Student: The target is a cupin domain protein from Campylobacter: MILAQIHLNFTPYSLCAAKINEKGVKMKKRIYHVSEVAKGGEKAIKTVFCETDATSCAVWVVRAGQEVAAHAHTTSDDVWVCLQGEGVFYLAKKTDELLDNGKQVKFKSERSCRYEQISVKKGDVVVSAKGECHGMKNTGKEDFIFISVIAPLPADYVALG

The starting binder is: MTKEEERELRKRILMYLIAYFAEAEAGFITKEDLRKAIRRAIRKLKRYASPDDEGSKKMFKLLQYAKENIPKNIKKLKEMLEEFEEKI

Structure prediction before any mutation:
């Protein structure tokens, strides 16, 4: 008998019914196309396109000459996946001022971190651990586009530039 | 939820939202995306907070006010959220 396979062969309806309306189950979007969510502006623009309870996913567009000013997240890592362009990444060697005995330290706007500038380009993956100063400047001619994944949430934002 | 769990929920939501406001002040987050972040925070509060918890009721009113006023006064709205956080 082929009745069970007939139900499976109604893949659009069966899978859609299981995805859309199986007793109030909400379907969360899981697949994103960067070209559909990325947008640039007069400054570097971060577009958050997905968040879970634990992570925040964004795309950044940094046009030629624009900058993502140095900053840190005291309780979260920030992973950058570089998709397009080239520039310099601000790599902090140490930011002890951000984590004082495991406690979050308030920072004044005039505070800064010490960093090196390291070349970055398409295909590079940059990992900034919690409390580490990070940023970048687009030194190339085309848009610098990268994915940022911040985890765990909640995350803060400390300006260091 | 227990009283402590309700308080922790509010703390987590506020820390998250205050960071979005700081990024918006820096110019990295559009006003529309900031409003989306506030809507998400409101949904989490409605989903998980007890209907009779007074702290959550006050926070809900604050977040609705912030959402309605986003085009203007981002710095002032951030200060209001920070003041509320200090009282938790």
């Amino acid at each position: 008998m082929i009745l069970a396979q007939i139900h499976l062969n109604f893949t659009p309806y069966s899978l859609c019914a299981a995805k859309i309306n199986e007793k109030g189950v909400k379907m969360k979007k899981r697949i994103y196309h960067v070209s559909e969510v990325a947008k640039g502006g007069e400054k570097a623009i971060k577009t958050v396109f997905c968040e879970t309870d634990a992570t925040s996913c964004a795309v950044w567009v940094v046009r030629a000459g624009q900058e993502v000013a140095a900053h840190a997240h005291t309780t979260s890592d920030d992973v950058w996946v570089c998709l397009q362009g080239e520039g310099v990444f601000y790599l902090a060697k140490k930011t002890d001022e951000l984590l004082d005995n495991g406690k979050q330290v308030k920072f004044k706007s005039e505070r800064s971190c010490r960093y090196e500038q390291i070349s970055v380009k398409k295909g590079d993956v940059v990992v900034s651990a919690k409390g580490e100063c990070h940023g970048m400047k687009n030194t190339g001619k085309e848009d610098f586009i990268f994915i940022s994944v911040i985890a765990p949430l909640p995350a803060d934002y400390v300006a260091l530039g | 939820m227990t009283k402590e769990e309700e308080r922790e929920l509010r703390k987590r939501i506020l820390m998250y939202l205050i960071a979005y406001f700081a990024e918006a002040e820096a110019g990295f987050i559009t006003k529309e995306d900031l409003r989306k972040a506030i809507r998400r925070a409101i949904r989490k509060l409605k989903r998980y907070a007890s209907p009779d918890d007074e702290g959550s009721k006050k926070m809900f009113k604050l977040l609705q006010y912030a959402k309605e006023n986003i085009p203007k006064n981002i710095k002032k709205l951030k200060e209001m959220l920070e003041e509320f956080e200090e009282k938790i």

Tutor: All structures and effects here are computed predictions, not measurements.

Student: Does swapping the binder's Met15 to Ile and Tyr20 to Met improve it?

Tutor: No, the two are predicted to be on par. In helix 1, Ile15 keeps the target's Pro154 and adds Asp156, while Met20 gives up tyrosine's packing on Val48 and hydrogen bond to Glu51. The original remains the parent sequence.

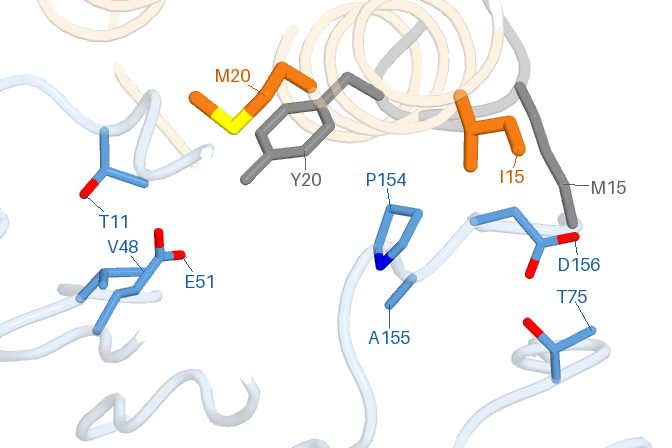
Met15 to Ile and Tyr20 to Met near target Val48, Glu51 and Pro154, with old side chains gray, new ones orange and target residues blue. In every panel, a dashed line is a polar contact in that particular model; the text counts only contacts that most of the models share.

Student: Suppose we swap Ala26 to Arg and Lys44 to Asn. Would binding weaken?

Tutor: No, it is predicted to strengthen, and both swaps carry forward. Ala26 only grazes the target. The longer Arg26 lies against target Ala69, Tyr157 and Ala159, hydrogen-bonding to Tyr157 and the backbones of Ala70 and Gly161. In helix 2, Asn44 bonds to target Pro12's backbone, where lysine had no lasting contact. Either swap could be responsible.

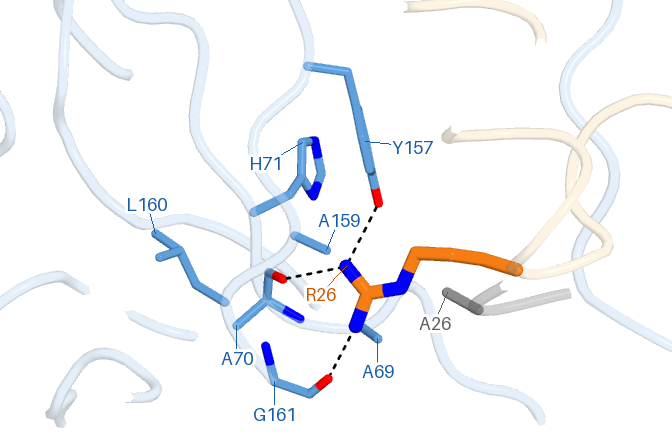
Ala26 to Arg near target Ala70, Tyr157 and Gly161.

Student: Would Met15 to Leu with Ile29 to Lys be preferred over this parent sequence?

Tutor: No, the parent is predicted to bind far better. Its Met15 rests on target Pro154, Ala155 and Asp156, and its loop residue Ile29 on Lys46. A lysine there might repel Lys46, but the candidate cannot be placed reliably.

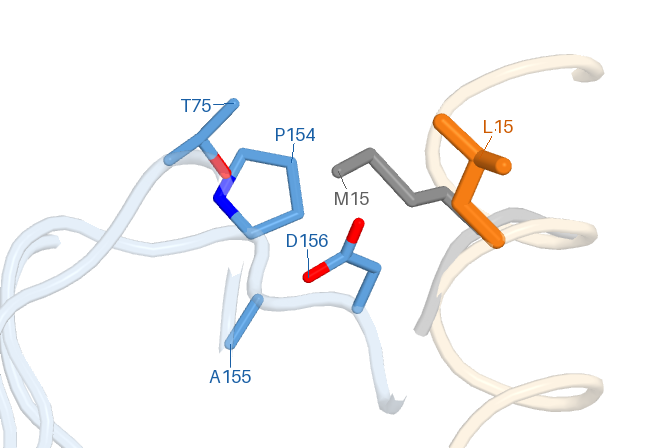
Met15 to Leu, overlaid on the earlier pose, near target Pro154 and Asp156.

Student: Is binding lost with Glu23 to Asp and Gly27 to Phe?

Tutor: Yes, predicted binding falls sharply, with no clear arrangement. Glu23, in helix 1, forms a salt bridge with target Lys46 and packs against Tyr157. Aspartate may be too short, or phenylalanine may crowd the loop beside target Ala44.

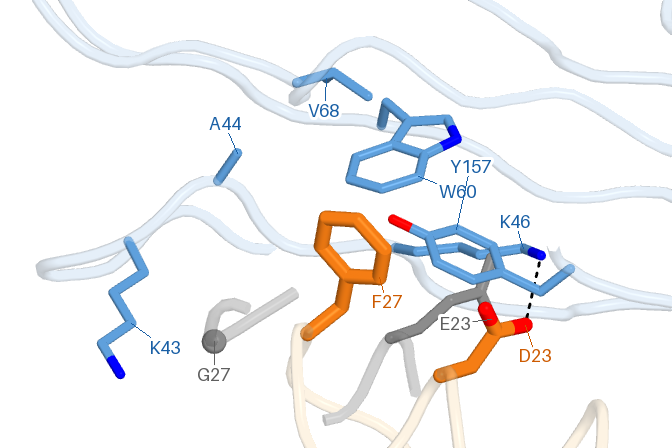
Glu23 to Asp and Gly27 to Phe near target Ala44, Lys46 and Tyr157.

Student: What is the net effect of Glu23 to Ser alone?

Tutor: A large predicted loss, leaving the binder's placement uncertain. Serine probably cannot reach target Lys46 or cover Tyr157 as glutamate does.

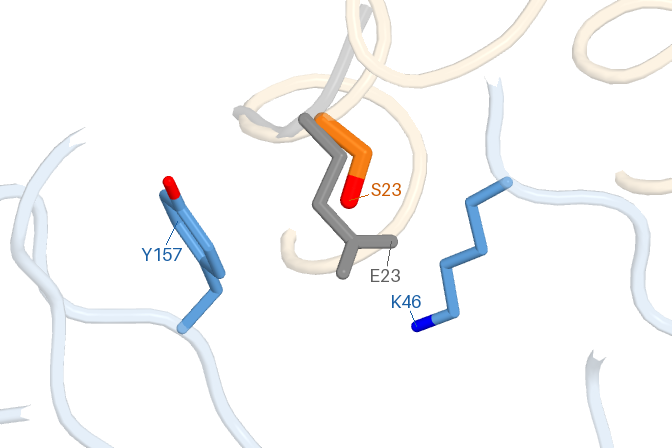
Glu23 to Ser, overlaid on the earlier pose, near target Lys46 and Tyr157.

Student: Do Leu9 to Gln and Ala19 to Ile make a better binder?

Tutor: No, a much poorer one in the prediction, with no dependable fit. Leu9 only brushes target Pro12, whereas Ala19 sits against Asp156. Branched isoleucine may be too bulky there, though neither swap is isolated.

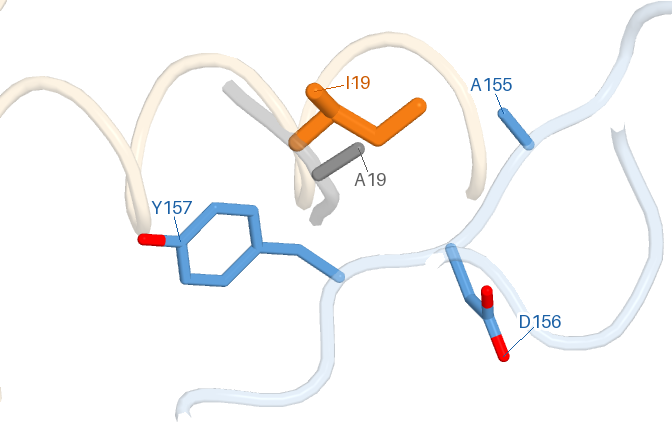
Ala19 to Ile near target Ala155, Asp156 and Tyr157.

Student: With Glu23 to Ala and Arg26 to Phe, would the binder be poorer?

Tutor: Yes, far poorer by prediction, and its position is unresolved. Alanine cannot pair with target Lys46, and phenylalanine cannot replace arginine's hydrogen bonds.

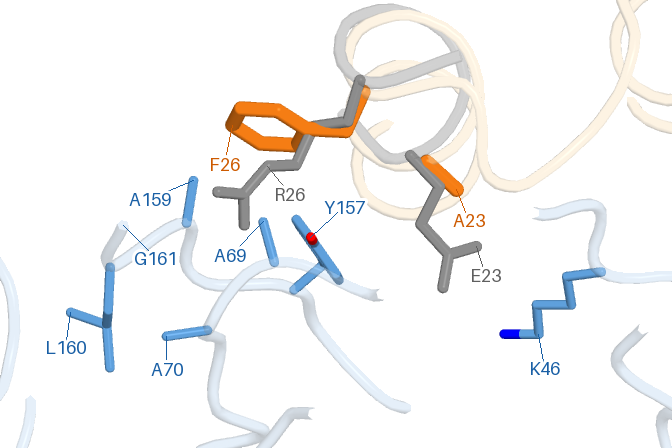
Glu23 to Ala and Arg26 to Phe, overlaid on the earlier pose, near target Lys46, Ala70 and Tyr157.

Student: Would Thr30 to Glu with Arg40 to His be preferred?

Tutor: No, neither version is predicted to bind better, so the parent sequence stays. Glu30 keeps threonine's contact with target Ile45 and adds a salt bridge to Lys39. Binder position 40 trades target Leu15 for Pro12 as the binder shifts. Extra contacts need not bring a gain.

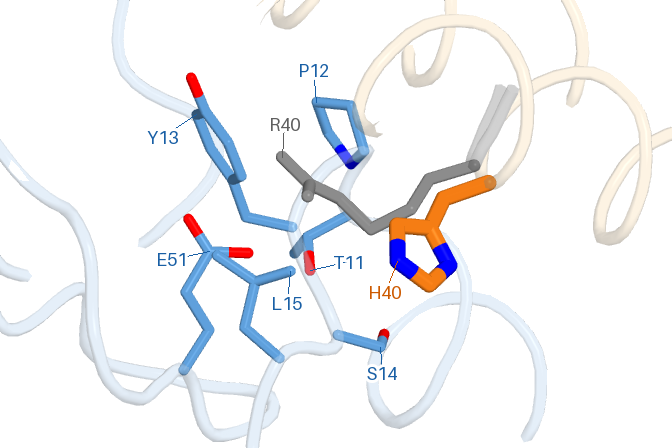
Arg40 to His near target Pro12 and Leu15.

Student: Is binding lost with Leu9 to Ile and Phe28 to Lys?

Tutor: Yes, expected binding drops steeply, and no convincing complex emerges. The binder's Phe28 nestles against target Ala44, Trp60 and Val68, and pairs backbone to backbone with Lys46. Charged lysine likely suits that nonpolar patch poorly, although the milder swap at the peripheral Leu9 may contribute.

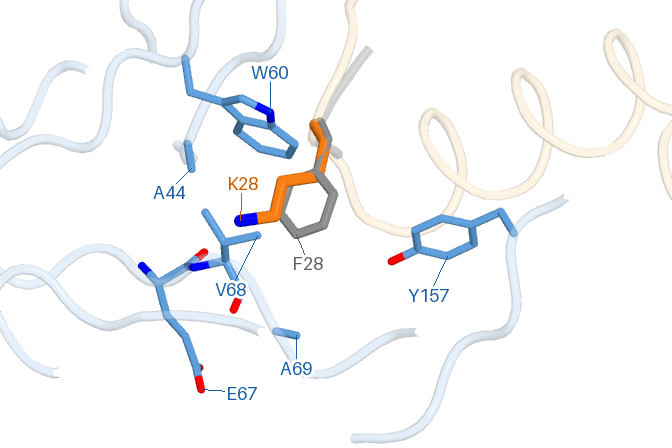
Phe28 to Lys, overlaid on the earlier pose, near target Ala44, Trp60 and Val68.

Student: What is the net effect of Ala37 to Met and Asn44 to Ile?

Tutor: A predicted gain, making this the parent sequence. Met37 reaches from helix 2 to target Val48, a nonpolar contact alanine lacks. Ile44 loses the bond to target Pro12 and finds no consistent partner. The binder also shifts, its Tyr20 gaining a hydrogen bond to target Ser56, so the credit cannot be assigned.

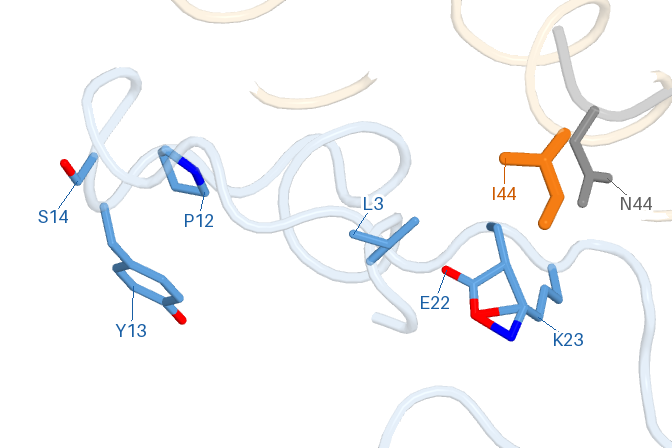
Asn44 to Ile near target Pro12 and Tyr13.

Student: Is the candidate with just Glu23 to Ala a better binder?

Tutor: No, it is predicted to be much poorer and has no trustworthy placement. Even with Arg26 retained, the contacts with target Lys46 and Tyr157 seem to need more than a methyl group.

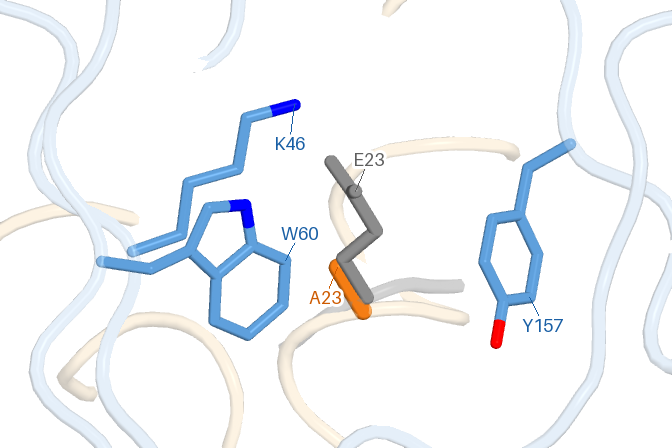
Glu23 to Ala near target Lys46, Trp60 and Tyr157.

Student: Suppose we swap Tyr16 to Glu and Glu23 to Lys. Would binding suffer?

Tutor: Yes, severely in the prediction, which settles on no clear complex. Tyr16 lightly touches target Glu51, and Glu23 pairs with target Lys46, so each swap could bring like charges together.

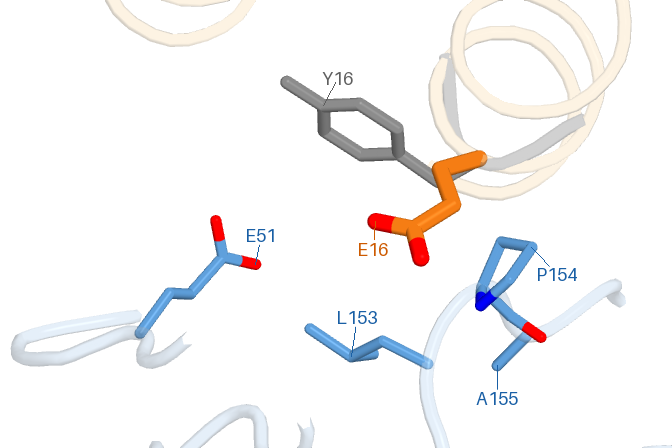
Tyr16 to Glu, overlaid on the earlier pose, near target Glu51 and Pro154.

Student: Would Glu23 to Gln with Tyr48 to Lys be preferred?

Tutor: No, predicted binding is about equal, and the parent sequence stays. Gln23 hydrogen-bonds to target Lys46 and still packs on Tyr157, suggesting that length and hydrogen bonding matter more than negative charge. Neither residue at binder position 48 keeps a target contact.

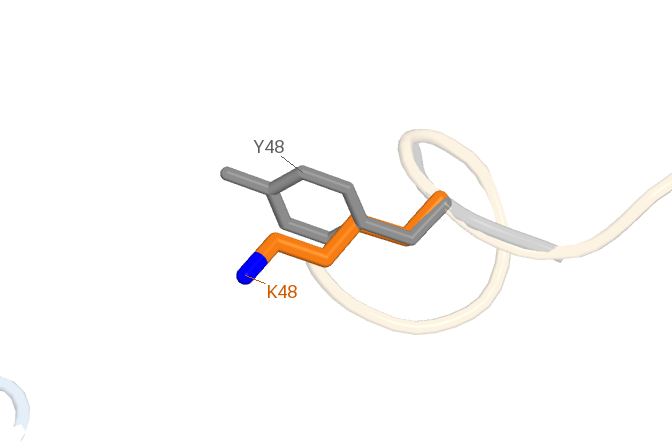
Tyr48 to Lys, with the old binder overlaid on the new pose and no target residue close enough to draw.

Student: Is binding lost with Tyr16 to Arg?

Tutor: No, the prediction shows a gain, and this swap is kept. Where tyrosine only skims the target, Arg16 forms a salt bridge with Glu51, packs along Leu153, Pro154 and Ala155, and hydrogen-bonds to Ala155's backbone. Its reach and positive charge probably explain this, even though the binder's Tyr20 loses its bond to target Ser56.

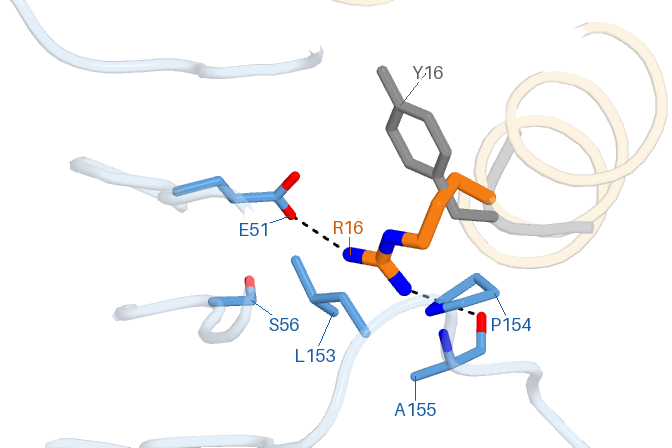
Tyr16 to Arg near target Glu51, Leu153, Pro154 and Ala155.

Student: What is the net effect of Gly27 to Leu and Tyr48 to Ile?

Tutor: A large predicted loss, without a reliable fit. Gly27 skirts target Lys43, Ala44 and Ile45, while Tyr48 has no regular partner. The loop may need glycine's small size or flexibility, but both replacements of Gly27 come with a second swap.

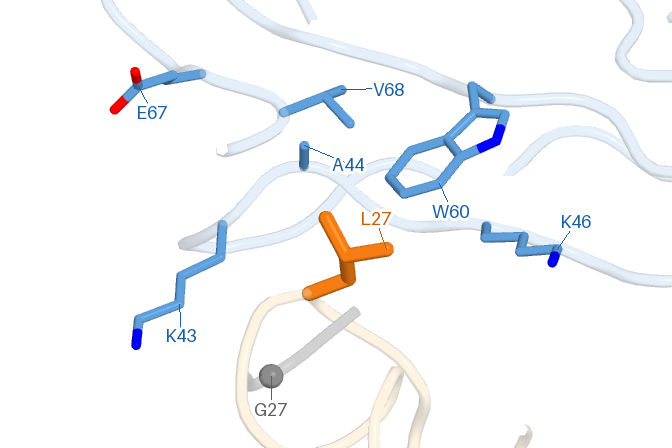
Gly27 to Leu, overlaid on the earlier pose, near target Lys43 and Ala44.

Student: Which design is best overall?

Tutor: The one carrying Arg16, Arg26, Met37 and Ile44, predicted to bind far better than the start: MTKEEERELRKRILMRLIAYFAEAERGFITKEDLRKMIRRAIRILKRYASPDDEGSKKMFKLLQYAKENIPKNIKKLKEMLEEFEEKI

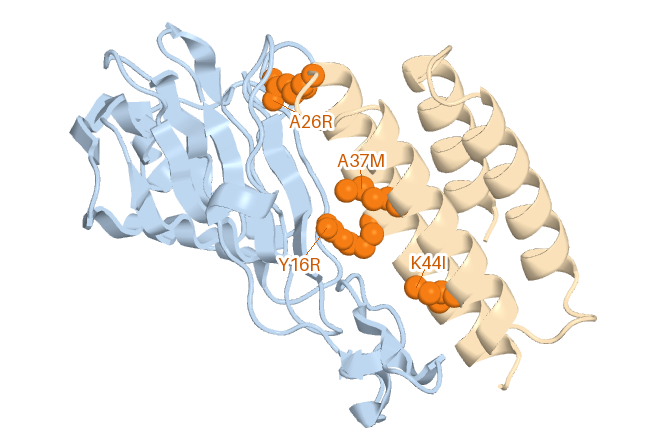
The final complex, with the target pale blue, the binder pale orange and changed side chains as orange spheres.

Student: What does this target want from a binder?

Tutor: The predictions favor arginine at binder position 16, facing target Glu51, and a long hydrogen-bonding residue, glutamate or glutamine, at 23, facing Lys46 and Tyr157. Support is less direct for Arg26 bonding to the target's backbone, aromatic Phe28 against Trp60, and nonpolar Met37 and Ile44, which in the final complex meet Val48 and Tyr13.

They disfavor short side chains at binder position 23. From paired swaps only, they also caution against bulk at 19 or 27, lysine at 28, and like charges facing the target's Lys46 or Glu51.